The target is a bacterial SnoaL-like domain-containing protein: MSVETVAKRLVALCREGKYEEAQKELYSKDAESIEPDGLPPGALGNVKGLDAIFEKGKKFQESIEQVHGGEISDPIVAGNWFSCIMTLDVTMKQYGRVNMSEVCVYHVNKDGKIDKEQFFYDVG

The starting design is a 66-residue minibinder: NKGQPISDDDKEILASMIKAVLRNYYEVVYGEDKSGEDAKERLENLMMAIFFLVQFVPKLIRKYIL

Here is the predicted structure of the unmutated complex.
Amino acid sequence: MSVETVAKRLVALCREGKYEEAQKELYSKDAESIEPDGLPPGALGNVKGLDAIFEKGKKFQESIEQVHGGEISDPIVAGNWFSCIMTLDVTMKQYGRVNMSEVCVYHVNKDGKIDKEQFFYDVG
Amino acid sequence: NKGQPISDDDKEILASMIKAVLRNYYEVVYGEDKSGEDAKERLENLMMAIFFLVQFVPKLIRKYIL
Repeated sequence: MSVETVAKRLVALCREGKYEEAQKELYSKDAESIEPDGLPPGALGNVKGLDAIFEKGKKFQESIEQVHGGEISDPIVAGNWFSCIMTLDVTMKQYGRVNMSEVCVYHVNKDGKIDKEQFFYDVG
Repeated sequence: NKGQPISDDDKEILASMIKAVLRNYYEVVYGEDKSGEDAKERLENLMMAIFFLVQFVPKLIRKYIL
């Protein structure tokens, strides 16, 4: 698949809430998932491997008490990379109501699979 | 928004974060350990609740003051 096709497919599945399906379809098994530096202990961390990425996503979903809204932008593609903006308005079980805004960056390998996801958001 | 009253939505977000910090503080002080990981988890939850509150305050300052 082309990088543009991968990007559009990822965003479409995520807009439908099909995050695990997107990972199963589009990710390489050795993909990396990178969070910003400087997060406190207990925050989501860097992981490698598709199973670890599934577990990080599951941990995040289990921390949510209620979803109030969210949006995912159309992707922007450059070479073997694409990005989108994700916003989320949620009440967290342990942390209260938060509005999250992040840049999501993805790399597509020569086999047309996502092998890196990296998230950028303010940490203080 | 400089000089405007803090919105009801922002007040509710702030209140929810303060409540979360207080609940997590209570769990650190009074929580019972059933395993060696329970105290660590409670402290990490408190640190995360504080983190979210501390990140929100500069947003309020920029929105309503600066």

The site combines a strand region of the target, around Tyr95 to Met100, with loops carrying Pro40 to Ala43, Gln94, and Asp122 to Gly124. The binder's first helix lies along target residues 94 to 98, while its second reaches from Tyr95 to the Pro40 loop and the target's C-terminal tail. Binding has not been measured, and every structure and outcome here is a computed prediction.

## Round 1: valine 54 to arginine

The binder bearing arginine in place of valine 54 is predicted to stick to the target better than the starting design. Val54, on the second helix, has no steady target contact, and arginine only grazes the target's Val123. Binder Asn45 also stops resting against target Gln94, so the contacts hardly explain the gain. This variant becomes the parent sequence, the best so far and the base for the next swap.

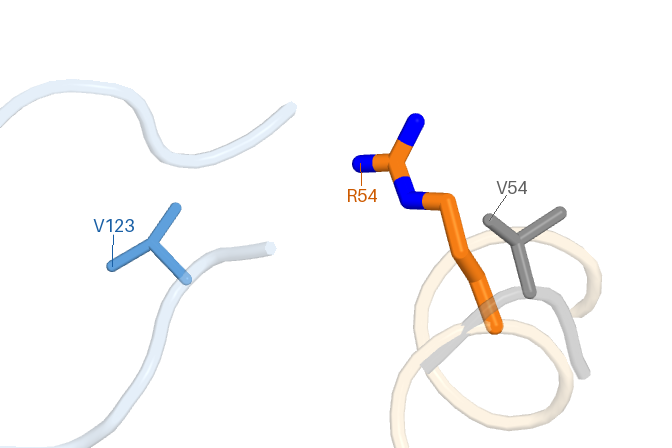
Valine 54 (old side chain, gray) to arginine (new, orange), with target Val123 in blue. These views use one predicted model apiece and draw its polar contacts as dashes; a bond that most other predictions lack is treated as absent in the text.

## Round 2: lysine 59 to glutamate

For lysine 59 to glutamate, the computed verdict is an equivalent binder. On the second helix, Lys59 hydrogen-bonds to the backbone of target Asn99. Glutamate gives up that bond and puts a negative charge near target Asp122. Neither change seems to cost much, and the parent sequence keeps lysine.

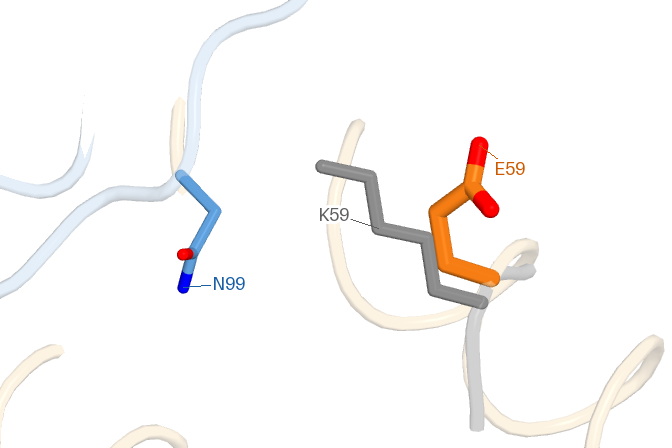
Lysine 59 to glutamate, beside target Asn99.

## Round 3: methionine 48 to phenylalanine

With methionine 48 changed to phenylalanine, the binder is predicted to bind far less tightly. Both side chains reach from the second helix to target Pro40, Gly42, Ala43 and Tyr95, and binder Asn45 even regains its contact with target Gln94. The likely difficulty is shape: flexible methionine can follow the space between loop and strand in a way a rigid ring cannot. Methionine stays.

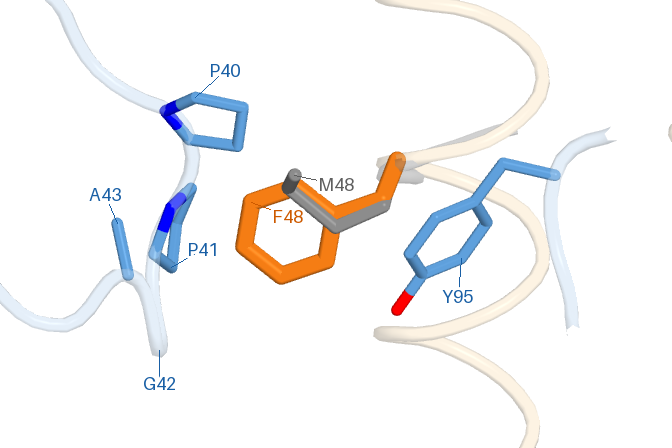
Methionine 48 to phenylalanine, with target Pro40 to Ala43 and Tyr95.

## Round 4: glutamate 44 to threonine

The binder bearing threonine for glutamate 44 is expected to hold the target less well than the parent sequence. Glu44, on the second helix, lies against target Pro41 and Gly42, whereas the shorter threonine reaches only Gly42. Glutamate's carbon chain may therefore be useful for covering the proline ring. The swap is dropped.

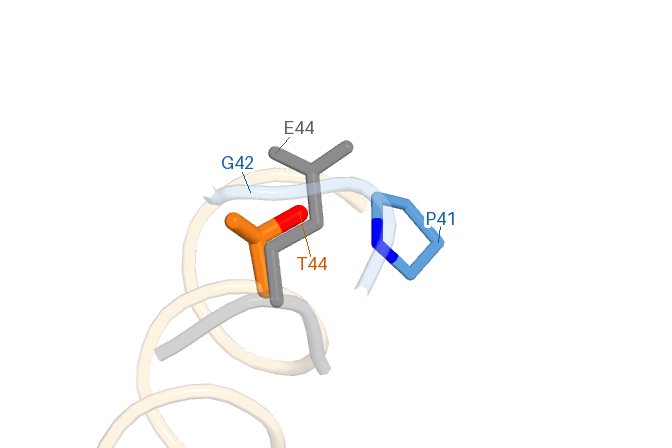
Glutamate 44 to threonine, beside target Pro41 and Gly42.

## Round 5: alanine 49 to isoleucine

Alanine 49 to isoleucine gives a severely impaired binder in the prediction. Ala49, on the second helix, just brushes target Gln94 and Tyr95. With isoleucine the binder cannot be placed reliably on the target, so its new contacts are unknown. A branched side chain plausibly needs more room than this spot offers, and alanine is retained.

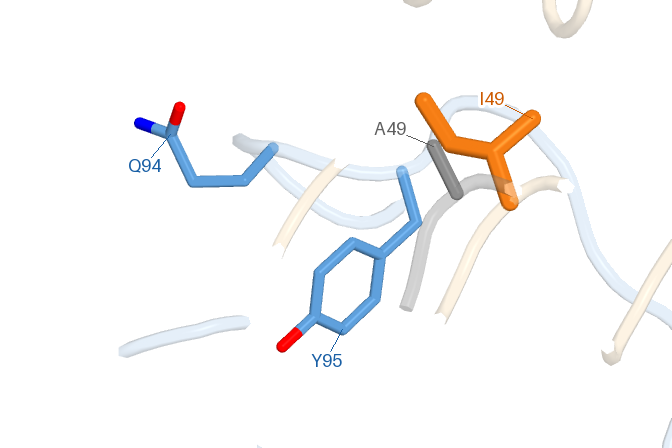
Alanine 49 to isoleucine, with target Gln94 and Tyr95.

## Round 6: methionine 17 to glutamine

With methionine 17 swapped to glutamine, the modelled binder grips the target more tightly. This first-helix position trades a nonpolar contact with target Val98 for a hydrogen bond to the backbone of target Arg97. A neutral amide probably suits the strand's accessible backbone, pairing with it without bringing in a charge. Gln17 joins Arg54 in the parent sequence.

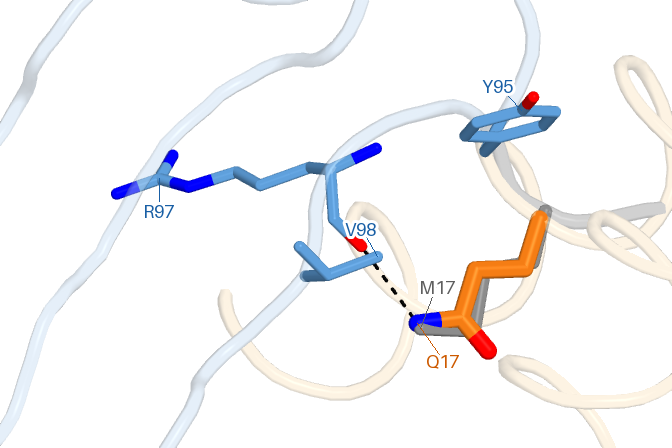
Methionine 17 to glutamine, with target Tyr95, Arg97 and Val98.

## Round 7: alanine 49 to phenylalanine

The binder carrying phenylalanine for alanine 49 is predicted to stick far worse than the parent sequence. Alanine's light touch on target Gln94 and Tyr95 gives way to a complex too uncertain to interpret. A ring fares as poorly as isoleucine, which points to bulk as the shared problem. Ala49 stays.

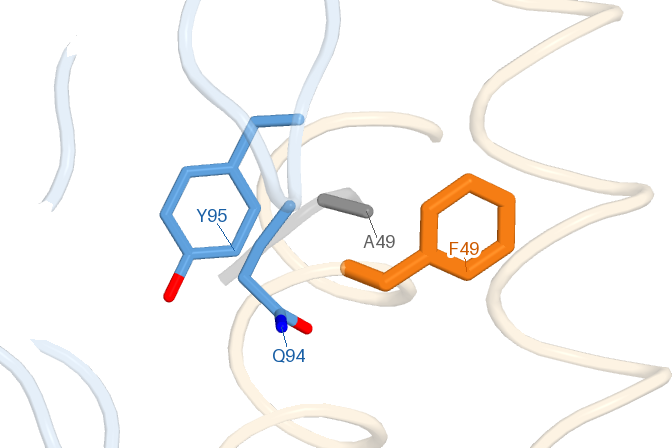
Alanine 49 to phenylalanine, with target Gln94 and Tyr95.

## Round 8: proline 58 to arginine

For proline 58 to arginine, the predicted verdict is an improved binder. Pro58 makes no lasting target contact, and arginine only skims the target's last residue, Gly124. So faint a contact explains little. Removing a proline may steady the second helix, and a positive charge may suit the acidic tail of the target, but this swap cannot separate the two ideas. Arg58 is carried forward.

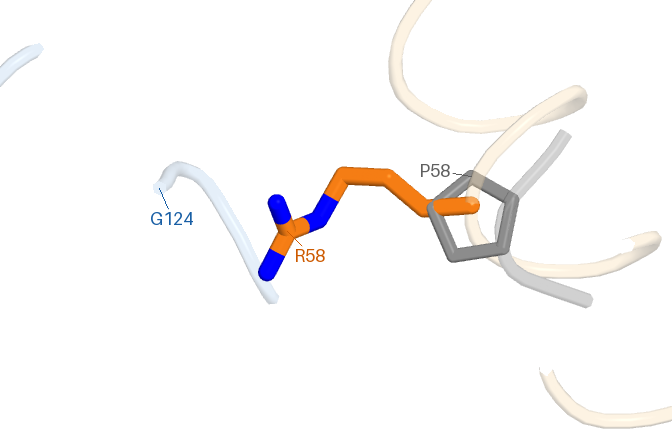
Proline 58 to arginine, near target Gly124.

## Round 9: glutamine 17 to phenylalanine

With glutamine 17 changed to phenylalanine, predicted binding is weaker. The ring spreads over target Tyr95, Gly96, Arg97 and Val98 but cannot make glutamine's hydrogen bond. Elsewhere, binder Ile13, Met47 and Phe52 lose touch with target Arg97, Pro41 and Met100 respectively, although binder Lys59 gains a bond to the backbone of target Asn99. The ring seems to fit at the expense of the wider interface, and glutamine is kept.

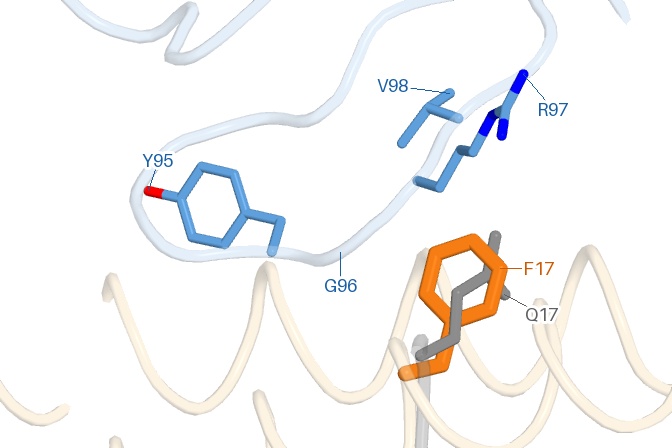
Glutamine 17 to phenylalanine, along target Tyr95 to Val98.

## Round 10: glutamine 17 to lysine

The binder bearing lysine for glutamine 17 is computed to hold on far worse than the parent sequence. Lysine still bonds to the backbone of target Arg97, so that bond alone is not enough. Its positive charge may be unwelcome beside the arginine, and binder Phe52 also loses contact with target Met100. Gln17 remains.

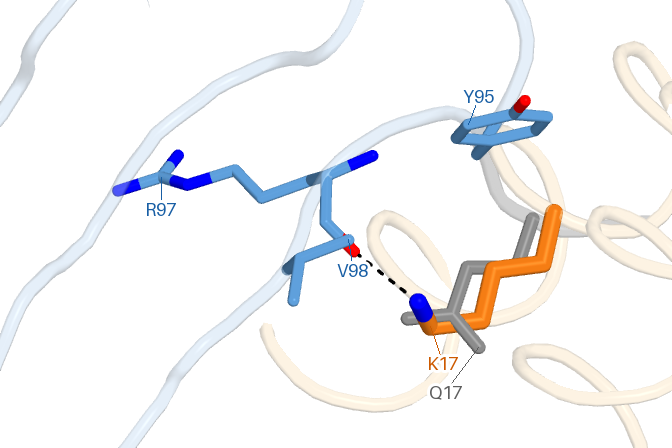
Glutamine 17 to lysine, with target Tyr95, Arg97 and Val98.

## Round 11: arginine 54 to valine

Returning arginine 54 to valine yields an equivalent binder in the prediction. In the current parent sequence, Arg54 hydrogen-bonds to the backbone of target Gly124. Valine has no steady partner, and binder Met47 also parts from target Pro41. The advantage seen in round 1 thus appears to depend on context, perhaps because Arg58 now supplies a nearby positive charge. The parent sequence keeps Arg54.

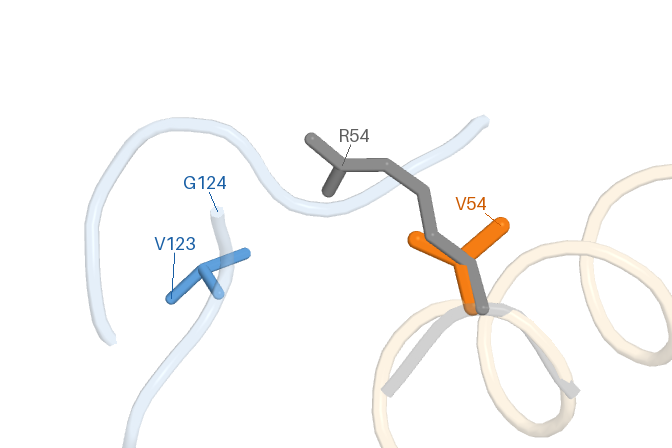
Arginine 54 to valine, near target Val123 and Gly124.

## Round 12: alanine 20 to aspartate

With alanine 20 swapped to aspartate, the binder is expected to bind far less tightly. Ala20 sets its methyl group, on the first helix, against target Tyr95. The variant gives no trustworthy arrangement of the complex. Aspartate is larger and costly to strip of water, so it probably suits this close approach to an aromatic ring poorly. Alanine stays.

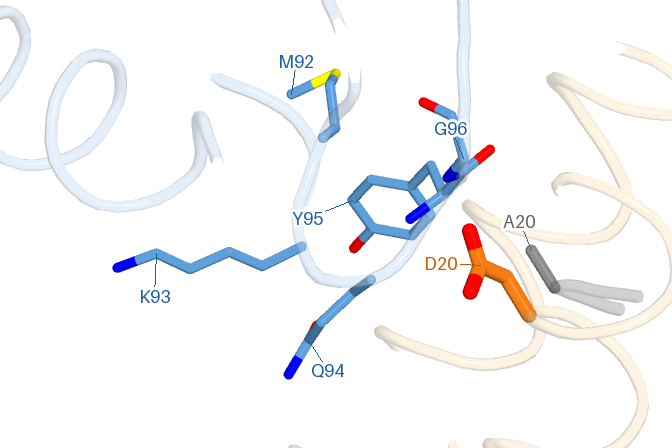
Alanine 20 to aspartate, with target Met92 to Gly96.

## Round 13: asparagine 45 to tryptophan

The binder carrying tryptophan for asparagine 45 is predicted to stick about as well as the parent sequence. Asn45, on the second helix, leans on target Gln94 and hydrogen-bonds to target Tyr95. Tryptophan lies against both without the bond, so added surface may offset the lost polar contact. The swap is not adopted.

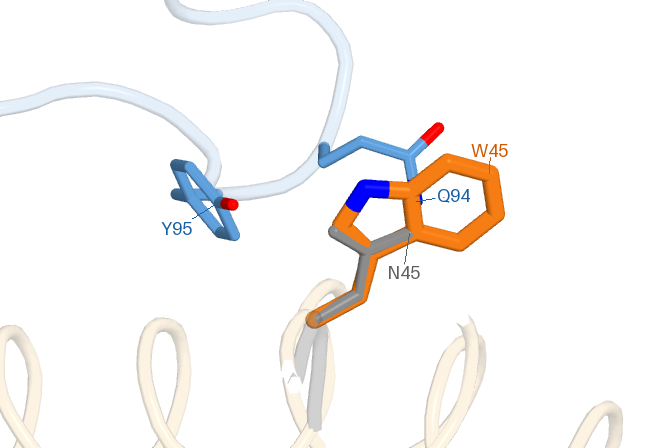
Asparagine 45 to tryptophan, beside target Gln94 and Tyr95.

## Round 14: alanine 20 to threonine

For alanine 20 to threonine, the computed verdict is a greatly impaired binder. Threonine still meets target Tyr95, but binder Ser16 loses its bond to the backbone of target Arg97, while binder Lys59 gains one to target Asn99. Since an uncharged replacement also does badly, size is the likely constraint: even a small branch may nudge the first helix out of place. Ala20 is retained.

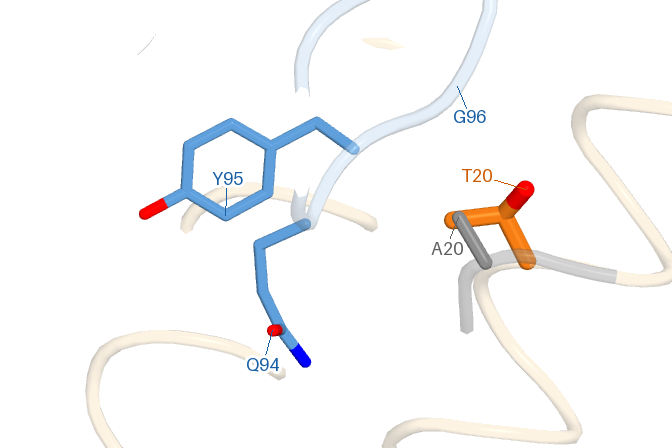
Alanine 20 to threonine, with target Gln94, Tyr95 and Gly96.

## Round 15: leucine 66 to aspartate

With leucine 66 changed to aspartate, modelled binding is about as tight as before. This is the binder's last residue, in a loop, and neither side chain engages the target steadily, which probably explains why so different a chemistry is tolerated. The parent sequence is unchanged.

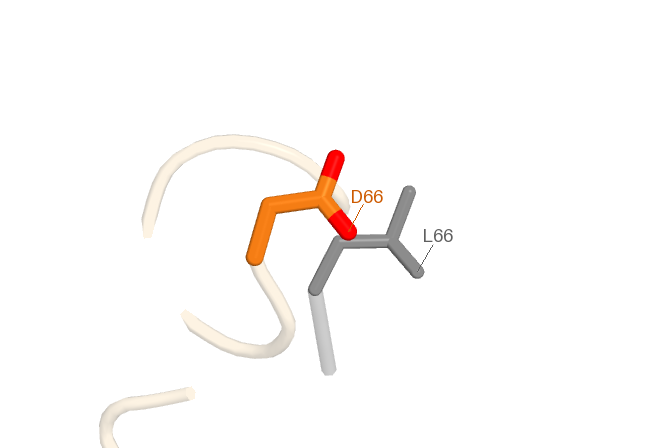
Leucine 66 to aspartate, with no target residue near enough to draw.

## Round 16: serine 16 to isoleucine

The binder bearing isoleucine for serine 16 is expected to hold about as well as the parent sequence. Serine's bond from the first helix to the backbone of target Arg97 is replaced by packing against Gly96 and Arg97. Binder Gln17 adds a bond to the backbone of target Tyr95 and a contact with Gly96, while binder Ile13 leaves Arg97. Gains and losses seem to cancel, and serine stays.

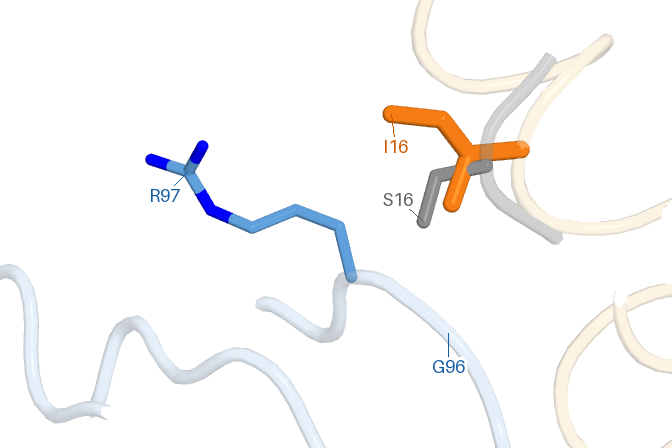
Serine 16 to isoleucine, beside target Gly96 and Arg97.

## Round 17: asparagine 45 to valine

Asparagine 45 to valine is predicted to give a comparable binder. Valine keeps the contact with target Gln94 and drops the hydrogen bond to Tyr95. Together with the tryptophan result, this suggests that the bond is dispensable even without a large ring to compensate. Asn45 remains.

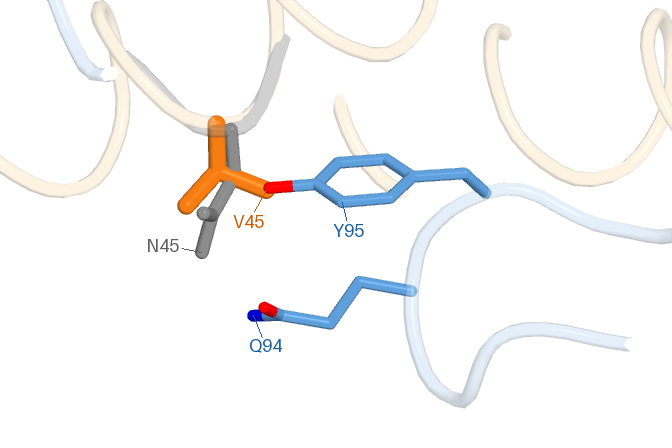
Asparagine 45 to valine, beside target Gln94 and Tyr95.

## Round 18: isoleucine 13 to leucine

With isoleucine 13 swapped to leucine, the binder is computed to bind about as tightly. Both first-helix side chains rest on target Arg97. Leucine also reaches target Asn99, and binder Gln17 picks up target Val98, but these extra contacts bring no clear benefit. Isoleucine is kept.

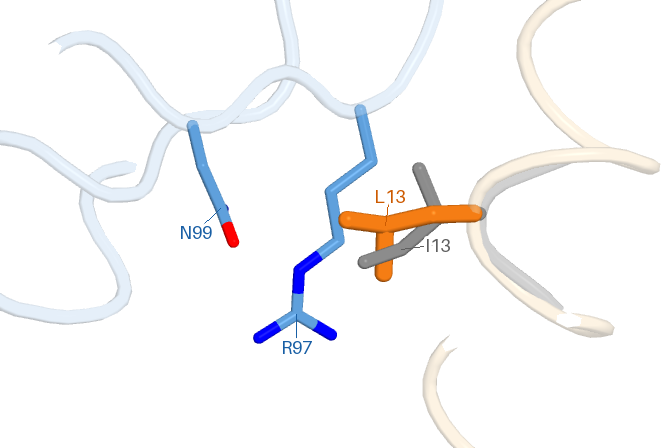
Isoleucine 13 to leucine, with target Arg97 and Asn99.

## The resulting design and what the target favors

The best design combines valine 54 to arginine, methionine 17 to glutamine and proline 58 to arginine. It is predicted to bind far better than the start, with a confidently modelled interface.

Its sequence is: NKGQPISDDDKEILASQIKAVLRNYYEVVYGEDKSGEDAKERLENLMMAIFFLRQFVRKLIRKYIL

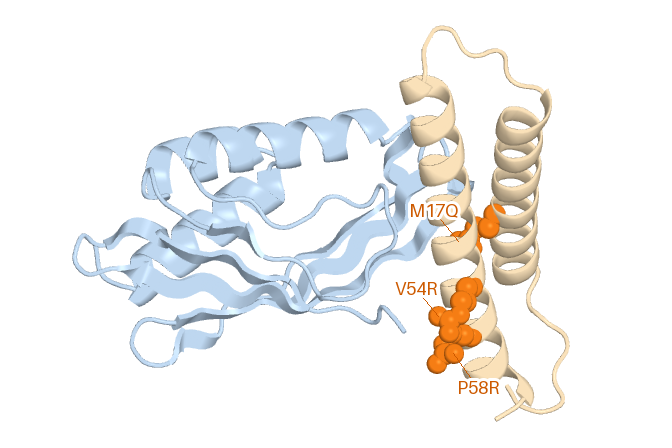
The whole final complex, with the target pale blue, the binder pale orange and side chains that differ from the start as orange spheres.

The predictions favor a nonpolar face on the binder's second helix. Met48 bridges the target's Pro40 loop and Tyr95, and does much better than phenylalanine there. Around it, Met47 covers target Pro40 and Pro41, Phe51 meets Leu39, Pro40 and Val123, and Phe52 meets Met92, Tyr95, Val98 and Met100. Binder Asn24 and Gln55 add hydrogen bonds to target Gln94 and the Asp122 backbone. These five positions are never varied, so their importance is inferred from contacts alone.

Next to target Tyr95, the predictions favor alanine at binder positions 20 and 49, where every larger residue tried costs heavily. Position 17 does best with a neutral amide bonding to the backbone of target Arg97, ahead of methionine, phenylalanine and especially lysine. At position 44, glutamate, which reaches target Pro41, is preferred to the shorter threonine.

Near the target's tail, arginine is favored over proline at binder position 58, while the predicted benefit of Arg54 is no longer evident once Gln17 and Arg58 are present. Positions 13, 16, 45, 59 and 66 accept the swaps tried without a clear gain or loss, and appear to offer the most freedom.